# Reshaping a nanobody against a bacterial HPr domain-containing protein

Our target is a bacterial HPr domain-containing protein, or possibly one domain of it: MQQVFVKFDDVDQVRNFVNVVNTVEANFELGSGRRIVDPKSILGVFALDLARPQRLVCDSDDSSMLEKISPFLVREKVG

Our starting binder is a nanobody of 113 residues: EVQLVESGGGVVQPGGSLRLSCVASRILTDSNLMAWYRQTPGNQRDWLATIINTRNIGYADSVKGRFTVSRDNAKNTVYLQMNSLRPEDTALYYCRDLIRDYWGQGTLVTVSS

Here is the predicted structure of the unmutated complex.
């Protein structure tokens, strides 16, 4: 299980992100607390506050997932 | 089937620049996630960058600011512009289609005085 943070600057990035996530055979959760959505659904993603980074959880340990979503990753603030 | 052919490798001095090309045998669109990797002997292939289009690019920290990936879909080509090269950048460089999981044969880059 992998956890990362993602952010989108515009609608086109959301569209690209949803398309990429749909190419990955894994289960995903995007968001936190009471607002957790399936990132394979573009309507679901727009239900979140997209002005802020969002937590993405993936049930796969495959490193190729991170490589595919790297364009959307938010840099770690530690260090 | 997609065939990927890298070129542009060679020998350069530290601080130098090289531009690698990766030509695909099929038409590339923005739905093709293209990536660059490199490998030194005895080690795993290291991910360097992924590109969807000019506005959606991710880089590994080790190359950020020095390497730039771009693509020209009209030429079915992905580029890796490598600047400020260091001896530790010496490796076999591969491009990869992340969706179809195809790899090129690699192009050798040697950074040595």
């Amino acid at each position: 299980m992998q956890q990362v943070f993602v952010k989108f600057d515009d609608v086109d990035q959301v569209r690209n992100f949803v398309n990429v996530v749909n190419t990955v055979e894994a289960n995903f959760e995007l968001g936190s607390g009471r607002r957790i959505v399936d990132p394979k659904s573009i309507l679901g993603v727009f239900a979140l506050d997209l002005a802020r980074p969002q937590r993405l959880v993936c049930d796969s340990d495959d490193s190729s997932m991170l490589e595919k979503i790297s364009p959307f990753l938010v840099r770690e603030k530690v260090g | 089937e997609v065939q990927l052919v890298e070129s542009g490798g060679g020998v350069v001095q530290p601080g130098g620049s090289l531009r690698l090309s990766c030509v695909a045998s099929r038409i590339l669109t923005d739905s093709n996630l293209m990536a660059w990797y490199r490998q030194t002997p005895g080690n795993q292939r290291d991910w360097l960058a992924t590109i969807i289009n000019t506005r959606n690019i991710g880089y590994a920290d080790s190359v950020k600011g020095r390497f730039t990936v771009s693509r020209d879909n009209a030429k079915n080509t992905v580029y890796l512009q490598m600047n400020s090269l260091r001896p530790e950048d010496t490796a076999l460089y591969y491009c990869r289609d992340l969706i179809r999981d195809y790899w090129g044969q690699g192009t050798l880059v040697t950074v040595s005085s």

The site is mostly helical. The binder's Leu33 rests against target Val20 and Lys68, and its Ile52 against target Asn16, Pro71 and Phe72. From the binder's framework, Tyr37 hydrogen-bonds to target Glu67, and Trp47 lies against target Glu67 and Ser70.

All the structures and binding outcomes here are computed rather than measured. Each trial mutates the best binder so far, which we call the reference. Numbering runs sequentially along each chain and follows no antibody scheme.

## Trial 1: Ile52 to Leu, Arg55 to Val, Gly58 to Leu

With Ile52 to Leu, Arg55 to Val and Gly58 to Leu, all in CDR2, interaction is predicted to be disfavoured. In the reference, Ile52 meets target Pro71 and Phe72, Arg55 forms a salt bridge with target Asp10, and Gly58 skims target Ser70 and Pro71. The variant cannot be placed reliably, so lost charge pairing and crowding are only possible causes.

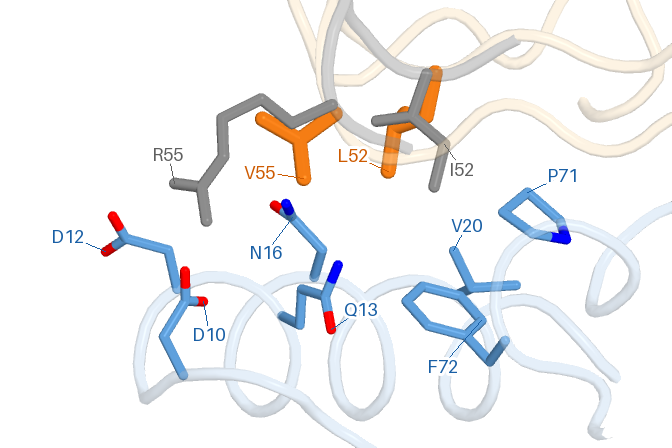
Ile52 to Leu and Arg55 to Val are overlaid on the reference pose, with old side chains gray, new ones orange, and target residues including Asp10, Pro71 and Phe72 blue. Throughout, dashed lines are the polar contacts of just the one model drawn; the text goes by what most predictions agree on, which may be fewer bonds.

## Trial 2: Leu33 to Arg, Leu98 to Val

Leu33 to Arg with Leu98 to Val is classed as strongly affinity-reducing in the prediction. Leu33 in CDR1 and Leu98 in CDR3 both lean on target Lys68. No dependable complex emerges, but arginine would plausibly sit badly between that positive lysine and the target's nonpolar Val20.

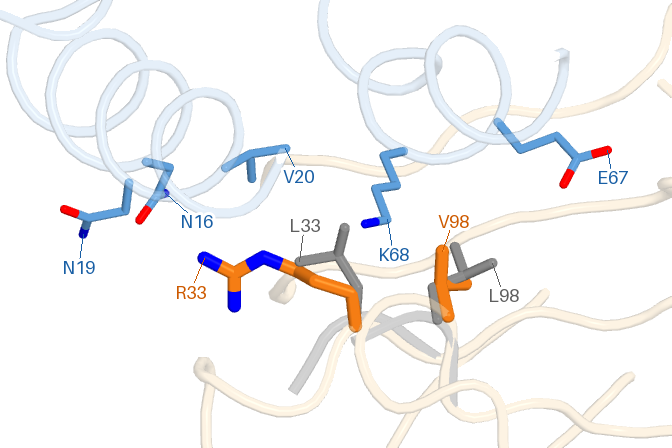
Leu33 to Arg and Leu98 to Val are overlaid on the reference pose near target Val20 and Lys68.

## Trial 3: Ile57 to Arg, Leu98 to Met

Due to Ile57 to Arg and Leu98 to Met, the modelled interaction is reinforced. Position 57 in CDR2 only grazes target Pro71, before and after. Met98 keeps the contact with target Lys68 and adds Glu67, so its longer, flexible chain may fit better, though neither mutation is tested alone. Both enter the reference.

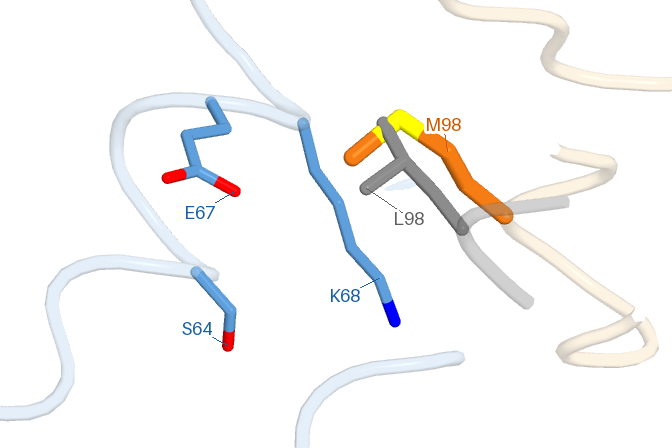
Leu98 to Met is shown with target Ser64, Glu67 and Lys68.

## Trial 4: Thr50 to Ser, Ile99 to Ser

Here's what Thr50 to Ser and Ile99 to Ser do: they leave predicted affinity about unchanged. In CDR2, Ser50 retains the hydrogen bond to the backbone of target Glu67 and the packing against Pro71. In CDR3, Ser99 lets go of target Thr23. Elsewhere, binder Arg55 gains a salt bridge to target Asp9, and binder Asn56 gains hydrogen bonds to target Gln13 and the Pro71 backbone, perhaps compensating. The reference stays.

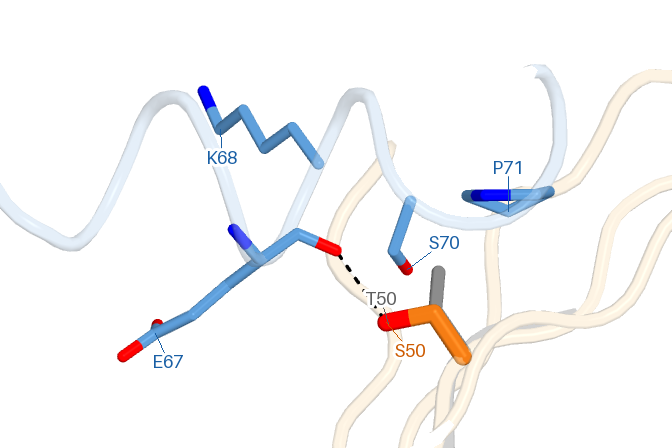
Thr50 to Ser is shown with target Glu67 and Pro71.

## Trial 5: Asn53 to Ser, Asn56 to His

With Asn53 to Ser and Asn56 to His in CDR2, interaction is predicted to be favoured. Position 53 goes from brushing target Asn16 to hydrogen-bonding with Gln13. Position 56 still lies against target Gln13, and trades a hydrogen bond with Asn16 for bonds with Asp9 and Gln13. The pair seems better matched to this polar patch, and we carry both forward.

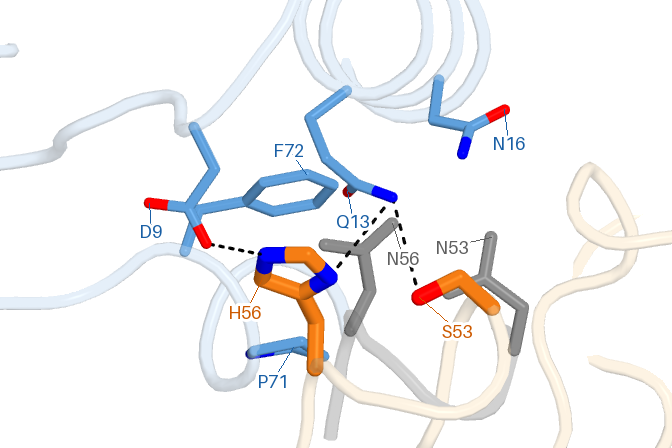
Asn56 to His and Asn53 to Ser are shown with target Asp9, Gln13 and Asn16.

## Trial 6: Ile51 to Leu, Ile52 to Thr, Ile99 to Arg

The mutant with Ile51 to Leu, Ile52 to Thr and Ile99 to Arg is computed to be strongly affinity-reducing. In the reference, Ile51 in CDR2 hardly reaches target Pro71, and Ile99 now rests on target Val20. The variant's placement is uncertain. Small, polar Thr52 may cover target Pro71 and Phe72 poorly, and charged Arg99 may not suit Val20.

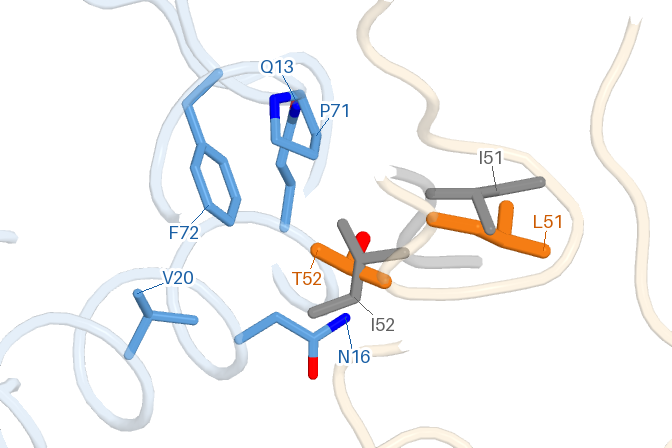
Ile52 to Thr and Ile51 to Leu are shown with target Asn16, Pro71 and Phe72.

## Trial 7: Leu33 to Thr, Ile51 to Thr, His56 to Lys

Due to Leu33 to Thr, Ile51 to Thr and His56 to Lys, the predicted interaction is severely undermined. Thr33 keeps target Val20 but loses Lys68, Thr51 has no lasting contact, and binder Ile52 loses its packing against target Asn16. Lys56 replaces histidine's hydrogen bonds with a salt bridge to target Asp9 and lies against Gln13 and Pro71. A new salt bridge, then, need not mean a better design.

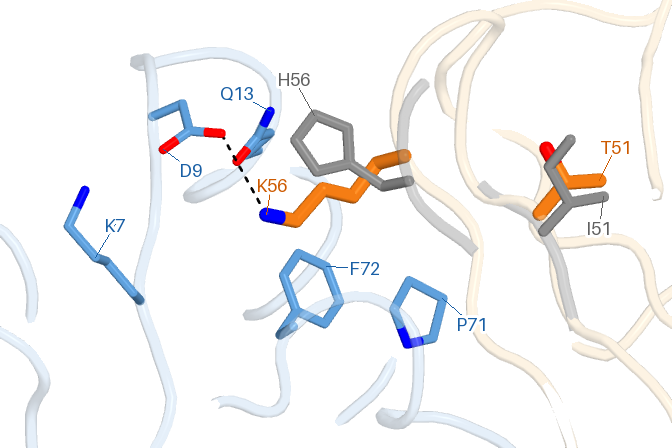
His56 to Lys and Ile51 to Thr are shown with target Asp9, Gln13 and Pro71.

## Trial 8: Leu33 to Ala, His56 to Asn, Arg57 to Lys

Here's what Leu33 to Ala, His56 to Asn and Arg57 to Lys do: they sharply lower predicted affinity. Ala33 no longer reaches target Val20 and Lys68, while Asn56 lacks the hydrogen bonds to target Asp9 and Gln13. Lys57 stays marginal beside target Pro71. Lost packing and lost polar contacts probably both contribute.

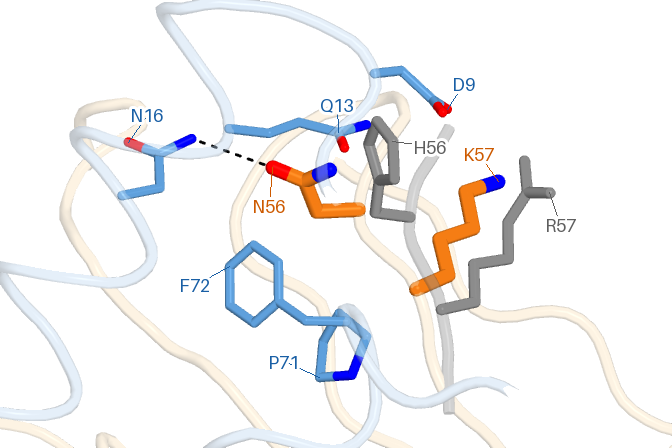
His56 to Asn and Arg57 to Lys are shown with target Asp9, Gln13 and Pro71.

## Trial 9: Thr50 to Lys

Under Thr50 to Lys, interaction is predicted to be strongly disfavoured. Threonine hydrogen-bonds to the target backbone at Glu67 and nestles against Pro71. With lysine, no convincing binding mode is found, suggesting that a long, charged chain does not fit so close to the helix.

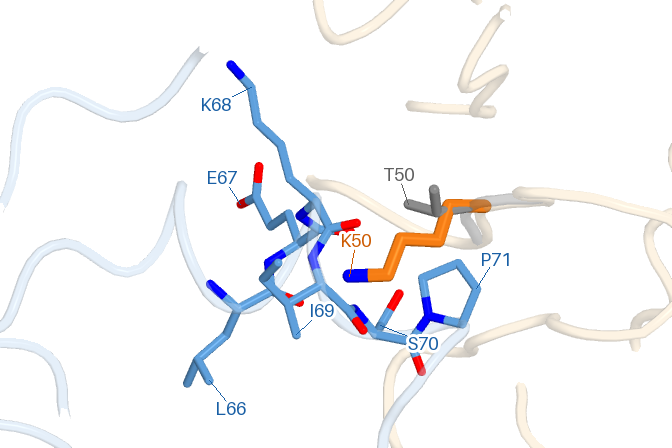
Thr50 to Lys is overlaid on the reference pose near target Glu67, Lys68 and Pro71.

## Trial 10: Asp30 to Asn

Asp30 to Asn is classed as affinity-enhancing in the prediction. This CDR1 residue hydrogen-bonds through its backbone to target Asn16 either way. A negative charge disappears, but the contacts do not explain the gain. Asn30 joins the reference.

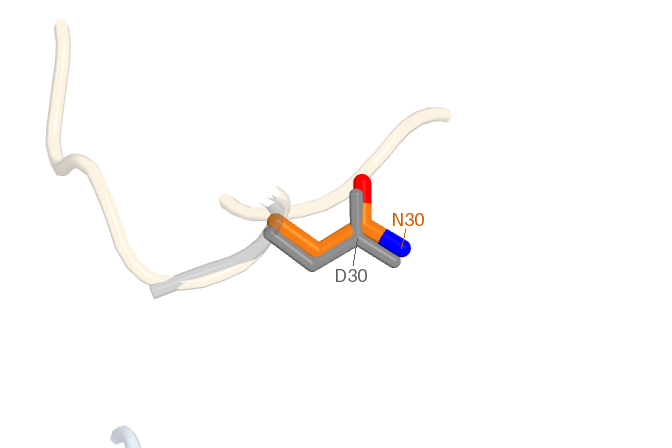
Asp30 to Asn is shown with no target residue near enough to draw.

## Trial 11: Ile51 to Thr, Gly58 to Asp, Arg96 to Val

Due to Ile51 to Thr, Gly58 to Asp and Arg96 to Val, the modelled interaction is greatly undermined. All three positions touch the target only lightly in the reference, even Arg96 in CDR3, which began with a salt bridge to target Glu67. Without a trustworthy complex we can only guess, but Asp58 may crowd target Ser70 and Pro71.

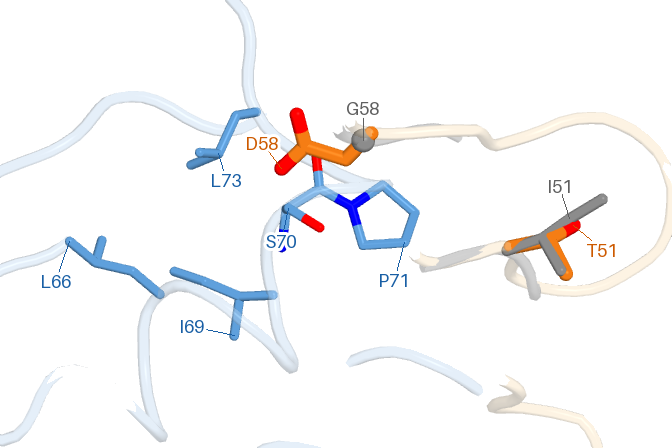
Gly58 to Asp and Ile51 to Thr are overlaid on the reference pose near target Ser70 and Pro71.

## Trial 12: Ser31 to Ala, Gly58 to His, Ile99 to Val

Here's what Ser31 to Ala, Gly58 to His and Ile99 to Val do: they lower predicted affinity steeply. Ser31 in CDR1 only brushes target Asn16, and Ile99 leans on target Val20; the new contacts are unresolved. Those two mutations are small trims, so suspicion falls on a histidine ring beside target Ser70 and Pro71.

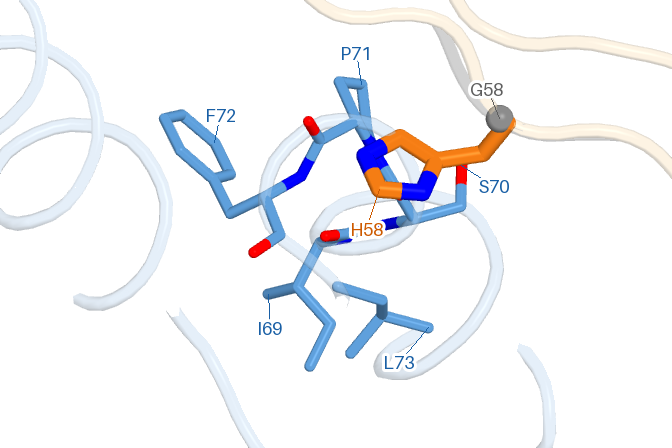
Gly58 to His is overlaid on the reference pose near target Ser70 and Pro71.

## Trial 13: Leu33 to Met, Gly58 to Leu

With Leu33 to Met and Gly58 to Leu, interaction is expected to be heavily disfavoured. The variant finds no settled placement. Methionine is nonpolar but may fit target Val20 and Lys68 less well than leucine. And again a side chain at position 58 accompanies a loss, perhaps for lack of room or backbone flexibility.

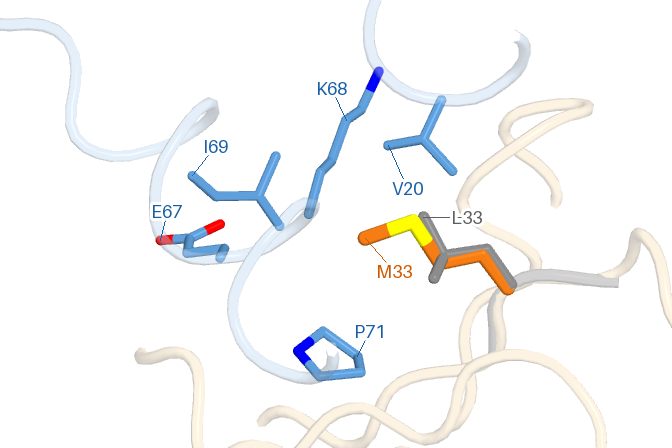
Leu33 to Met is overlaid on the reference pose near target Val20 and Lys68.

## Trial 14: Ser31 to Arg, Ile99 to Leu

Ser31 to Arg with Ile99 to Leu is computed to be strongly affinity-reducing. One mutation adds bulk and charge near target Asn16; the other shifts a branch point against target Val20. The resulting complex is too uncertain to tell us which matters.

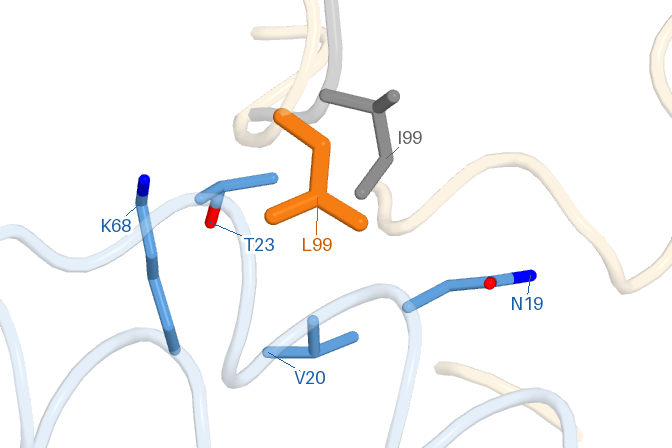
Ile99 to Leu is overlaid on the reference pose near target Val20 and Thr23.

## Trial 15: Ser31 to Arg, Asn32 to Asp, Thr54 to Pro

Due to Ser31 to Arg, Asn32 to Asp and Thr54 to Pro, the predicted interaction is reinforced. The contacts do not explain why. Arg31 approaches the like-charged target Arg15, positions 32 and 54 have no persistent target contact before or after, and binder His56 loses its hydrogen bond to target Gln13. Perhaps Asp32 and Pro54 steady CDR1 and CDR2. We keep all three, and Leu99 becomes the likelier culprit in trial 14, although Arg31 has new neighbours here.

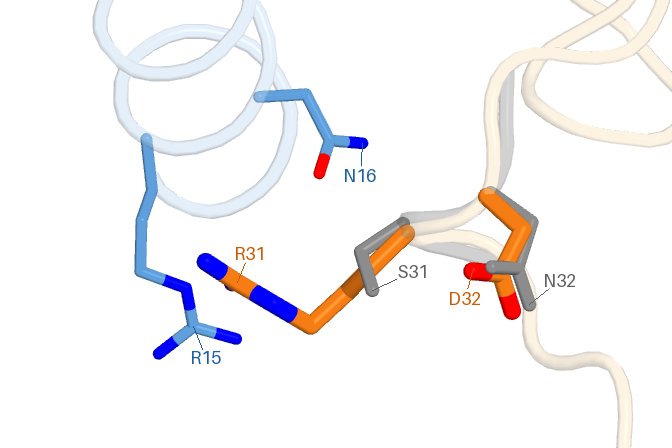
Ser31 to Arg and Asn32 to Asp are shown with target Arg15 and Asn16.

## Trial 16: Leu33 to Trp, Thr50 to Ser

Here's what Leu33 to Trp and Thr50 to Ser do: they greatly lower predicted affinity. No reliable arrangement emerges. Since Ser50 preserves its contacts with target Glu67 and Pro71 in trial 4, the likelier cause is tryptophan's bulk against target Val20 and Lys68.

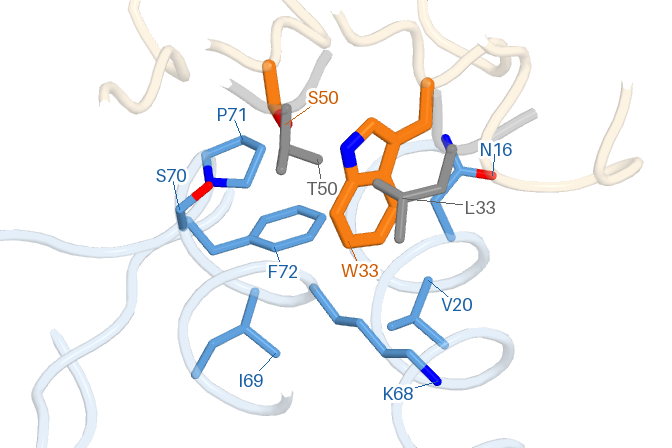
Leu33 to Trp and Thr50 to Ser are shown with target Val20, Lys68 and Pro71.

## Trial 17: Arg57 to Gln

Under Arg57 to Gln, interaction is predicted to be essentially unaffected. Both residues merely skim target Ser70 and Pro71, so the charge here seems to matter little. The reference keeps arginine.

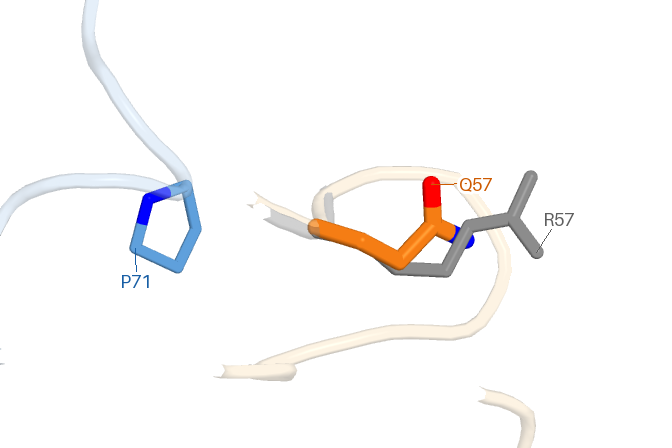
Arg57 to Gln is shown with target Pro71.

## Trial 18: His56 to Asn

His56 to Asn is classed as affinity-reducing in the prediction. Histidine hydrogen-bonds to target Asp9 and lies against Asp9 and Gln13. Asparagine touches Gln13 and Pro71 instead, while binder Ile52 loses its packing against target Pro71. This isolated reversal supports histidine, probably for its reach to Asp9.

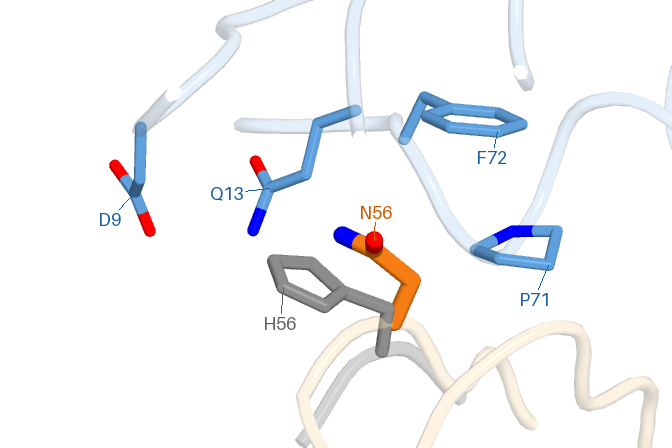
His56 to Asn is shown with target Asp9, Gln13 and Pro71.

## Trial 19: Thr50 to Lys

Due to Thr50 to Lys, now on the updated reference, the modelled interaction is again severely undermined. Threonine's close fit against the target's Glu67 backbone and Pro71 gives way to an unresolved complex, consistent with too little space for lysine.

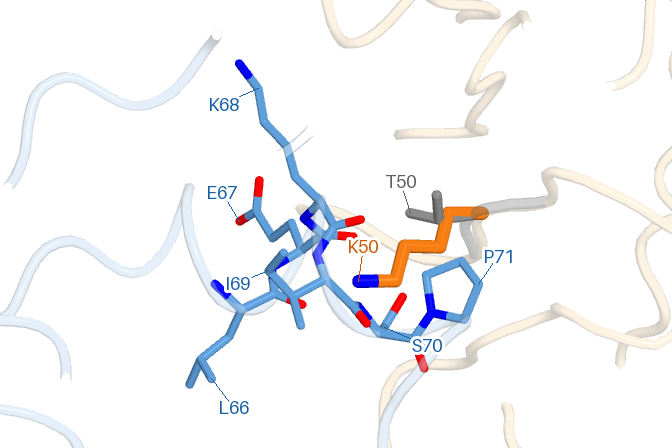
Thr50 to Lys is overlaid on the reference pose near target Glu67, Ser70 and Pro71.

## The resulting design and what this target wants

The best design comes from trial 15, and its predicted binding is far better than the start's: EVQLVESGGGVVQPGGSLRLSCVASRILTNRDLMAWYRQTPGNQRDWLATIISPRHRGYADSVKGRFTVSRDNAKNTVYLQMNSLRPEDTALYYCRDMIRDYWGQGTLVTVSS

It carries Asp30 to Asn, Ser31 to Arg, Asn32 to Asp, Asn53 to Ser, Thr54 to Pro, Asn56 to His, Ile57 to Arg and Leu98 to Met, and its interface is modelled with confidence.

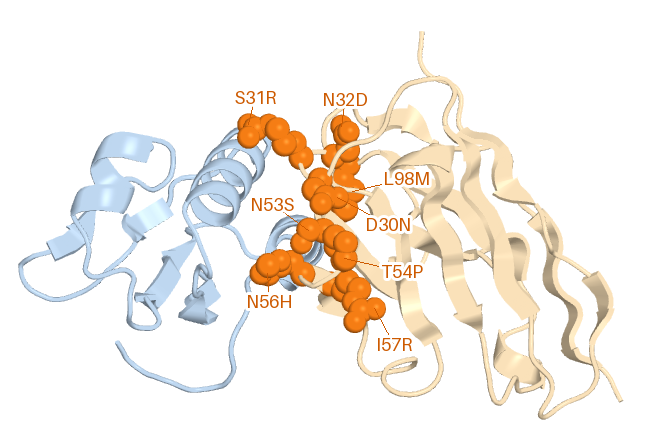
The final complex shows the target in pale blue, the binder in pale orange, and side chains that differ from the start as orange spheres.

So what do the predictions favour? First, medium-sized nonpolar side chains on the binder: Leu33 against target Val20 and Lys68, Ile52 against target Pro71 and Phe72, and Met98 along target Glu67 and Lys68. Binder Ile99 covers target Val20 and Thr23, although one variant tolerates serine there.

Second, well-placed polar groups: a small hydroxyl side chain at binder position 50 for the target's Glu67 backbone, and histidine at 56 for target Asp9. The binder's Asn30 backbone bonds to target Asn16, while its Tyr37 and Trp47, never mutated, stay against target Glu67.

The predictions argue against lysine at binder position 50 and asparagine at 56. Every variant replacing binder Leu33, Ile51, Ile52 or Gly58 also fares worse, though always alongside other mutations, so keeping those residues is a cautious inference.